Q: One residue stands out at this site on the terminase small subunit from Rubrivirga marina: an aspartate on a helix, part of an acidic stripe beside a greasy groove. The binder is a 63-residue minibinder, mostly two helices joined by a short loop. Every pose and every verdict here is a structure model's opinion, computed and not measured at the bench.

Target: MGSKRRRRLAGDRLETTARGEAEPRPFDLASPPRHLPLDEDAERLWRTHAPAAAERGDLDSATMMSFCLLCTQWSSVRSLLRRAHEAGDRGGLLTEQARAMVPDLIEQAEEWSLDGAVRADLASTAP
Starting binder: EESEESRKLQHAKRFFRRMRRFFDPLFKALENLPDDDPALRKIFEDMMKQAKKFLQVILEFFR

That aspartate is the target's D104. The binder's R21, on helix 1, lies against it and forms salt bridges with D104 and E107. The first mutant is R21K. Does a different basic side chain do the same job?

A: There is no real predicted change, so the starting design stays the reference. K21 keeps both salt bridges and still lies along D104. Lysine carries the same positive charge, which probably explains the tie.

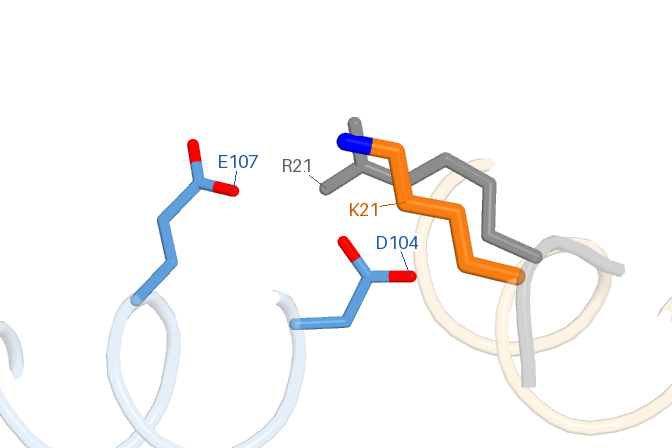
Close-up of R21K, with the old side chain in gray, the new one in orange and the target's D104 and E107 in blue. Dashes in these pictures mark polar contacts in a single prediction; a bond that most other predictions lack is treated as absent in the text.

Q: The next mutant is R21N, at the same spot. Asparagine is shorter and has no charge, so both salt bridges must go. What does that cost?

A: Nothing noticeable: the prediction is again level, and the reference stands. N21 hydrogen-bonds to D104 and rests against it. A polar side chain that stays in touch with this aspartate seems to be enough, even without a charge.

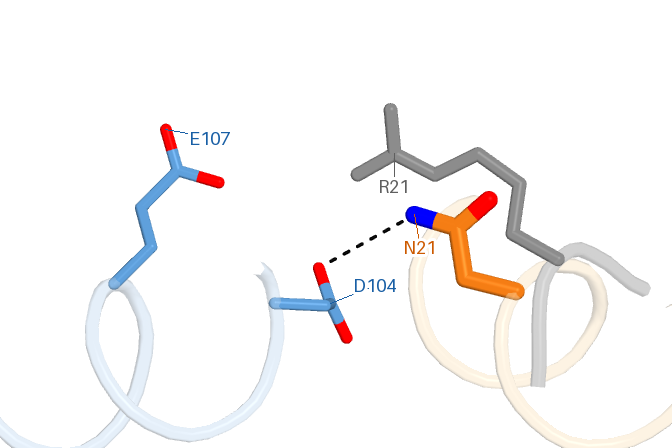
Close-up of R21N beside the target's D104 and E107.

Q: Now helix 2. A51 has no steady contact with the target, and the swap is A51Y. Can a large aromatic matter there?

A: Yes, this is a predicted gain, and Y51 joins the reference. The contacts don't say why, because the tyrosine shows no steady target contact in this pose either.

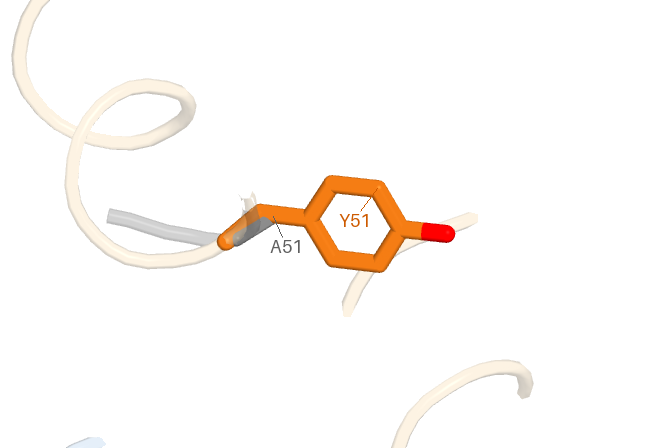
Close-up of A51Y, where no target residue is close enough to be drawn.

Q: Further back on helix 2, I43 sits against the target's R83 and L94. The swap is I43L, which has the same atoms in a different branching. Is that too small a difference to register?

A: It registers as a predicted loss, so I43 stays. L43 still meets R83 but no longer L94, and the binder's neighbouring F44 also lets go of L94 and Q97. The likely reason is a poorer fit of the leucine's shape against this greasy patch.

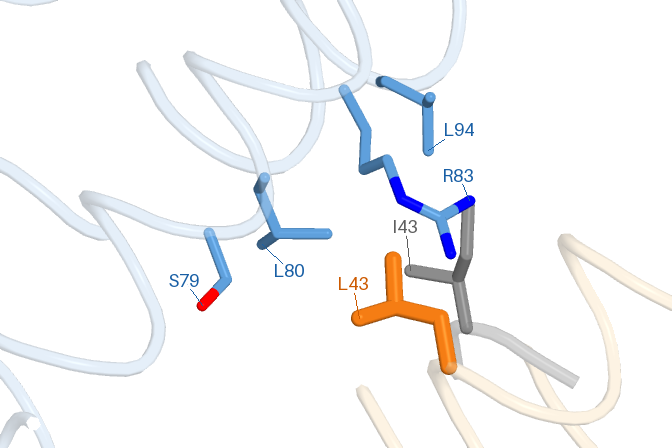
Close-up of I43L near the target's S79, L80, R83 and L94.

Q: Back to position 21, where the reference still has R21 bridging D104 and E107. The swap is R21H. Histidine is polar and at most weakly charged. Does it behave like asparagine?

A: No, it brings a predicted loss and is dropped. H21 only grazes D104, and both salt bridges vanish. Set beside the lysine and asparagine mutants, this suggests that what counts is a firm polar contact with D104, which the histidine doesn't make.

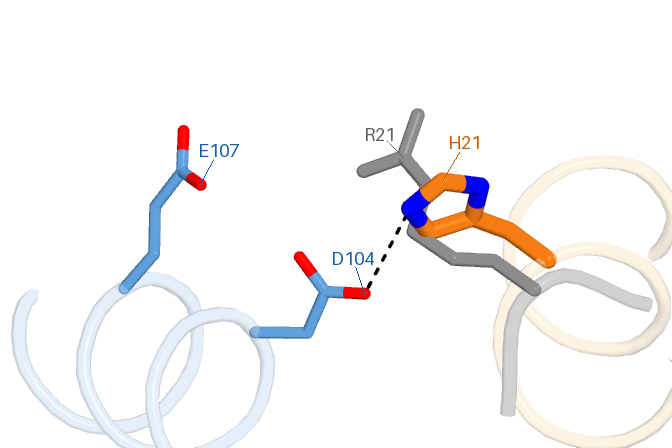
Close-up of R21H beside the target's D104 and E107.

Q: S3 lies near the start of helix 1, without a steady target contact. The swap is S3T, which adds one methyl group. Does anything move?

A: Hardly. The two are predicted to be level, and S3 stays. T3 has no steady contact either, so a near-neutral result is what one would expect from a small change away from the interface.

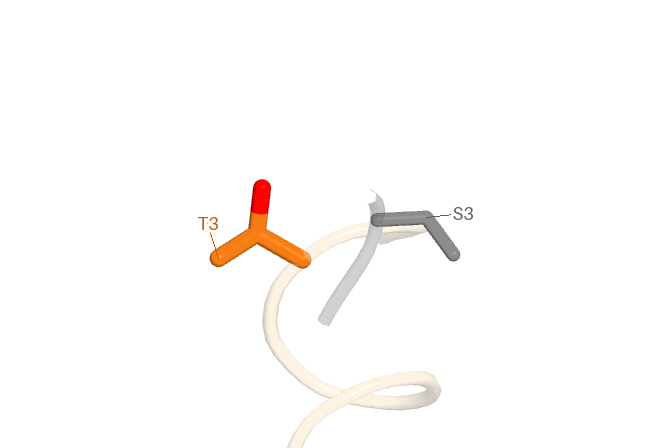
Close-up of S3T, where no target residue is close enough to be drawn.

Q: R18, one helical turn before R21, lies on the target's Q108, hydrogen-bonds to it and forms a salt bridge with E111. The swap is R18F, trading charge for an aromatic ring. Could the ring make up the difference?

A: Not according to the model, which gives a predicted loss, so R18 stays. F18 rests on E107 and Q108, and the binder's R14 picks up a salt bridge with E111. Even so, a greasy ring has no charge to offer this acidic stretch, which is probably the problem.

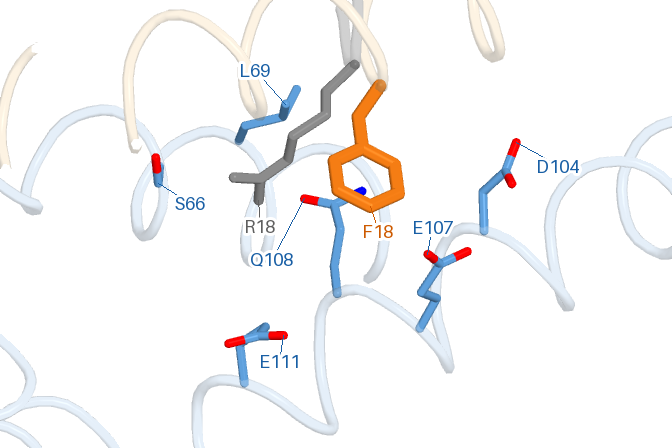
Close-up of R18F among the target's S66, L69, D104, E107, Q108 and E111.

Q: The next mutant carries four swaps: D37E, I43S, V57Y and E60R. In the reference, the loop's D37 just grazes the target's R90, I43 covers R83 and L94, V57 sits against P37 and M65, and E60 has no steady contact. What happens when they change together?

A: A large predicted loss, and none of them is kept. E37 does gain a salt bridge with R90, and Y57 reaches H35 and L36 with a hydrogen bond to H35. S43 holds R83 but loses the greasy contact with L94. That fits the setback seen with leucine there, though the four can't be separated.

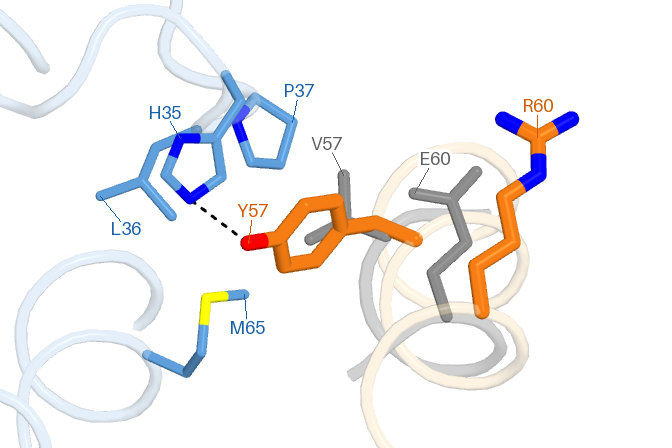
Close-up of V57Y and E60R near the target's H35, L36, P37 and M65.

Q: Another group of four: F15A, P25G, N32T and M47Y. F15 covers the target's M65, S66 and L69; P25 brushes Q97; N32 has no steady contact; and M47 lies against S76 and L80. Is giving up a phenylalanine affordable?

A: In this company, yes. The model reports a predicted gain, and all four join the reference. A15 makes only light contact where the phenylalanine sat. Y47 keeps S76 and L80 and adds a hydrogen bond to S79, while the binder's R7 forms a salt bridge with D60. Those new polar contacts may help, but no single swap can claim the credit.

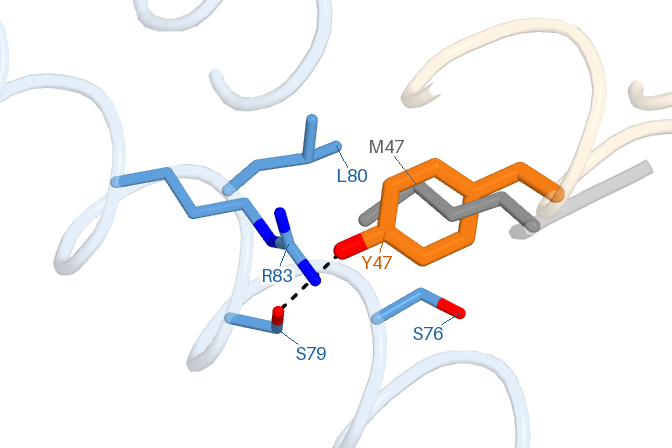
Close-up of M47Y near the target's S76, S79, L80 and R83.

Q: In this new reference, R7 bridges D60 and rests on A62, F22 lies on Q73 and M101, and F54 covers P37, M65, C68, L69 and T72. Y51 now touches T72 and hydrogen-bonds to S76. The mutant combines R7M, F22Y, Y51F and F54E. Does the interface survive?

A: The model predicts a large loss, and the reference is unchanged. It can't place this binder with any confidence, so there are no new contacts to read. Putting a charged glutamate where F54 meets a mostly greasy surface is a plausible culprit, but the swaps came together and the blame can't be assigned.

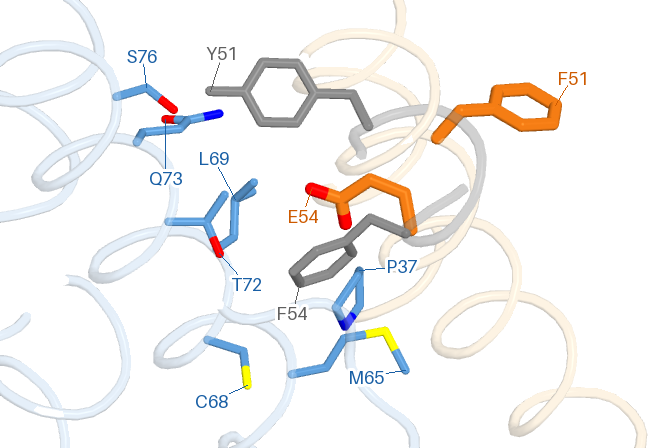
Close-up of Y51F and F54E near the target's P37, M65, C68, L69, T72, Q73 and S76.

Q: Next come R21A, F22M, A29P and F44L. R21 bridges D104, F22 lies on Q73 and M101, A29 grazes Q97, and F44 covers L94 and Q97. All but A29P make a side chain smaller or less aromatic. What is the result?

A: Another large predicted loss, with nothing carried forward. Again the pose is too uncertain to show what the new residues touch. Proline tends to disrupt a helix, and A29 lies within helix 1, so that swap is a suspect, but only one of four.

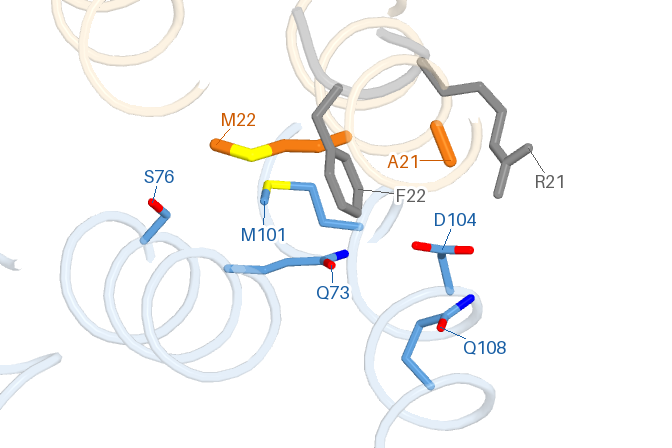
Close-up of R21A and F22M near the target's Q73, S76, M101, D104 and Q108.

Q: T32, at the end of helix 1, has no steady contact in the reference. The swap is T32V, similar in size but greasier. Does it find a partner?

A: It does, yet the prediction comes out even and T32 stays. V32 settles on the target's L93 and L94 as the whole pose shifts. F22 gains S76 and V77, while R14 loses its salt bridge with E111 and L26 leaves Q97. Gains and losses may simply cancel.

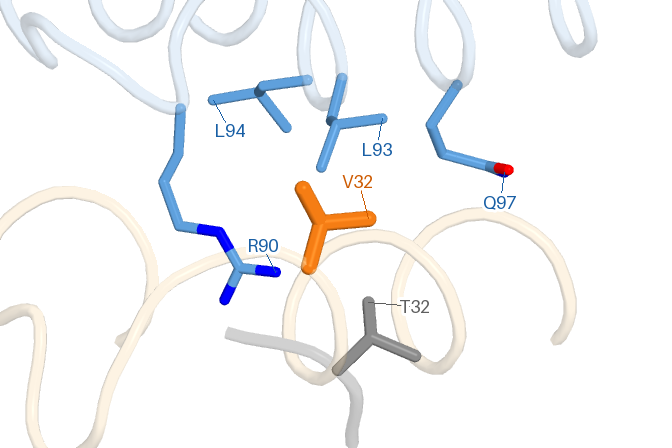
Close-up of T32V near the target's R90, L93, L94 and Q97.

Q: R14, on helix 1, forms a salt bridge with the target's E111. The swap is R14E, which reverses the charge beside an acid. How harmful is that?

A: Not measurably: the prediction stays level, and R14 is retained. E14 has no steady contact, while the binder's R18 gains a salt bridge with E107. That neighbour may compensate, which would make R14's own bridge dispensable.

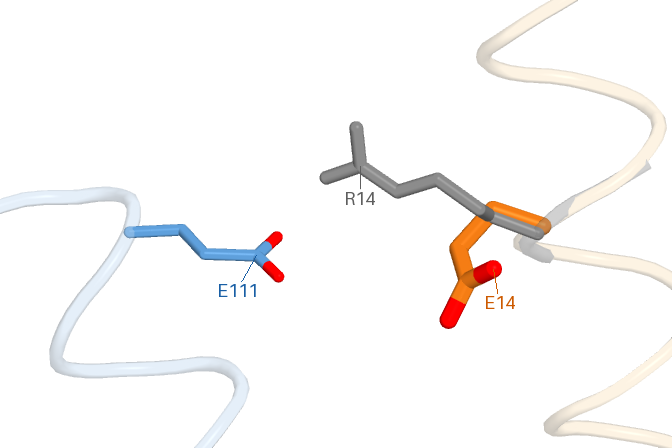
Close-up of R14E near the target's E111.

Q: A15 just touches the target's M65, S66 and L69. The swap is A15E, a longer side chain with a negative charge. Can the site take it?

A: Apparently not. This single swap brings a large predicted loss, and A15 remains. The model finds no trustworthy pose, so E15's contacts can't be read. The likely trouble is a charge pushed towards a mainly greasy patch with no basic partner among those three residues.

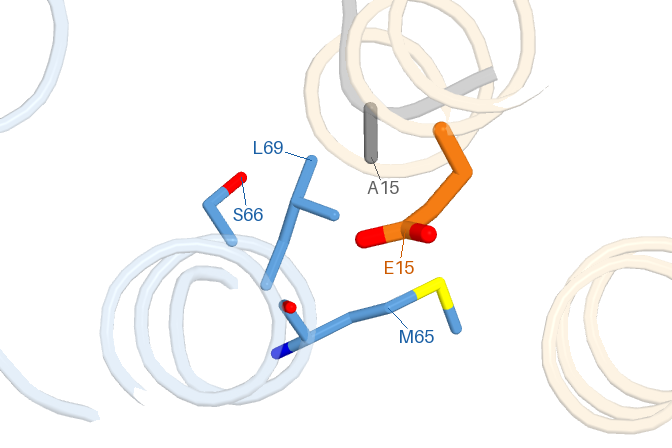
Close-up of A15E near the target's M65, S66 and L69.

Q: R7, near the start of helix 1, bridges the target's D60 and rests on A62. This time it changes alone, as R7Y. Is aromatic contact a fair exchange for the charge?

A: The model says no, with a large predicted loss, and R7 stays. Y7 lies against A62 and T63, but the salt bridge with D60 is gone. An uncharged ring can't replace it, which is a reasonable explanation, though perhaps not a complete one for so big a drop.

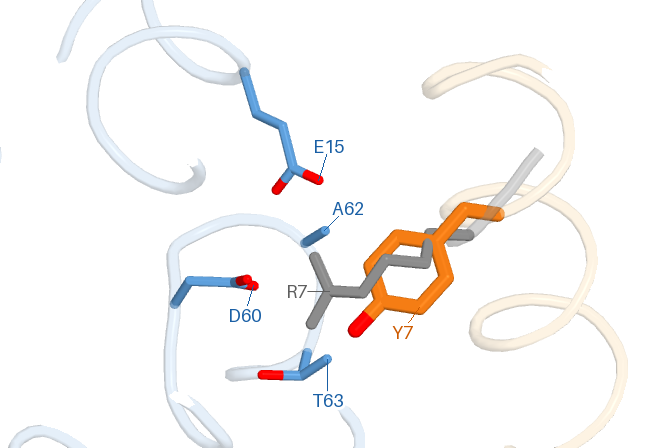
Close-up of R7Y near the target's D60, A62 and T63.

Q: Y51 touches T72 and hydrogen-bonds to S76. The swap is Y51H, smaller but still aromatic and polar. Does it hold the position?

A: It does: the two are predicted to be equivalent, so Y51 stays. H51 keeps the hydrogen bond to S76 and rests on that serine. Preserving this polar contact may be why little changes.

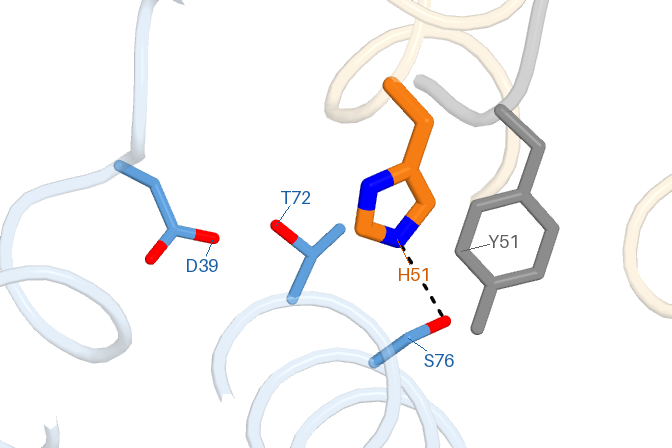
Close-up of Y51H near the target's D39, T72 and S76.

Q: Finally K53, on helix 2, lies over the target's P37. The swap is K53A, which removes a long charged chain. What follows?

A: A predicted gain, and A53 enters the reference. It sits against both L36 and P37. A small nonpolar residue probably suits that greasy pair better than a lysine. The pose also shifts, with F22 reaching S76 and V77 while R14 loses E111, so the alanine may not act alone.

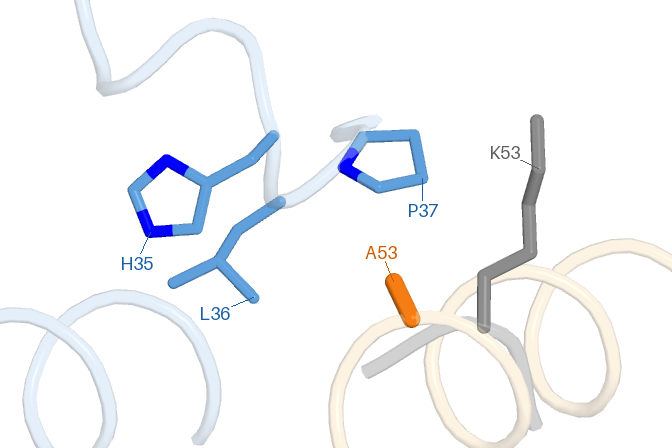
Close-up of K53A near the target's H35, L36 and P37.

Q: Which design is the best overall, then?

A: The last reference, which carries A51Y, F15A, P25G, N32T, M47Y and K53A. Against the start it shows a large predicted gain.

Final binder: EESEESRKLQHAKRAFRRMRRFFDGLFKALETLPDDDPALRKIFEDYMKQYKAFLQVILEFFR

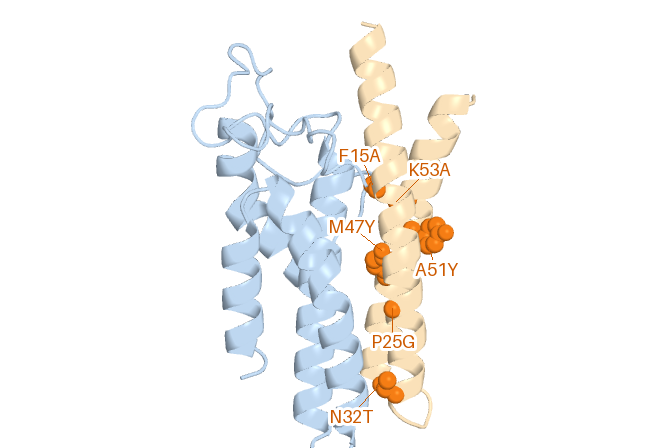
The whole final complex, with the target pale blue, the binder pale orange and the side chains that differ from the start as orange spheres.

Q: What does this target want from a binder?

A: The predictions favor matching each zone's chemistry. Along the acidic stripe, position 21 needs a polar side chain that holds D104: lysine and asparagine match arginine, histidine falls short. Position 18 favors arginine over a ring, and position 7 favors arginine near D60. Not every charge matters, since R14 can be reversed without penalty.

The greasy groove calls for nonpolar and aromatic side chains. In the final pose F22 lies on Q73, S76, V77 and M101, F54 on L36, M65 and L69, and Y47 on L69 and T72 with a hydrogen bond to Q73. F22 and F54 changed only within failing groups, so their importance is likely but unproven. Position 43 favors isoleucine over leucine. Position 53, against L36 and P37, favors a small nonpolar residue.

What to avoid is a negative charge at position 15, where alanine is accepted, and a ring in place of the arginines at 7 and 18. Tyrosine at 51 helps for reasons the contacts leave open, and it has no steady contact in the final pose.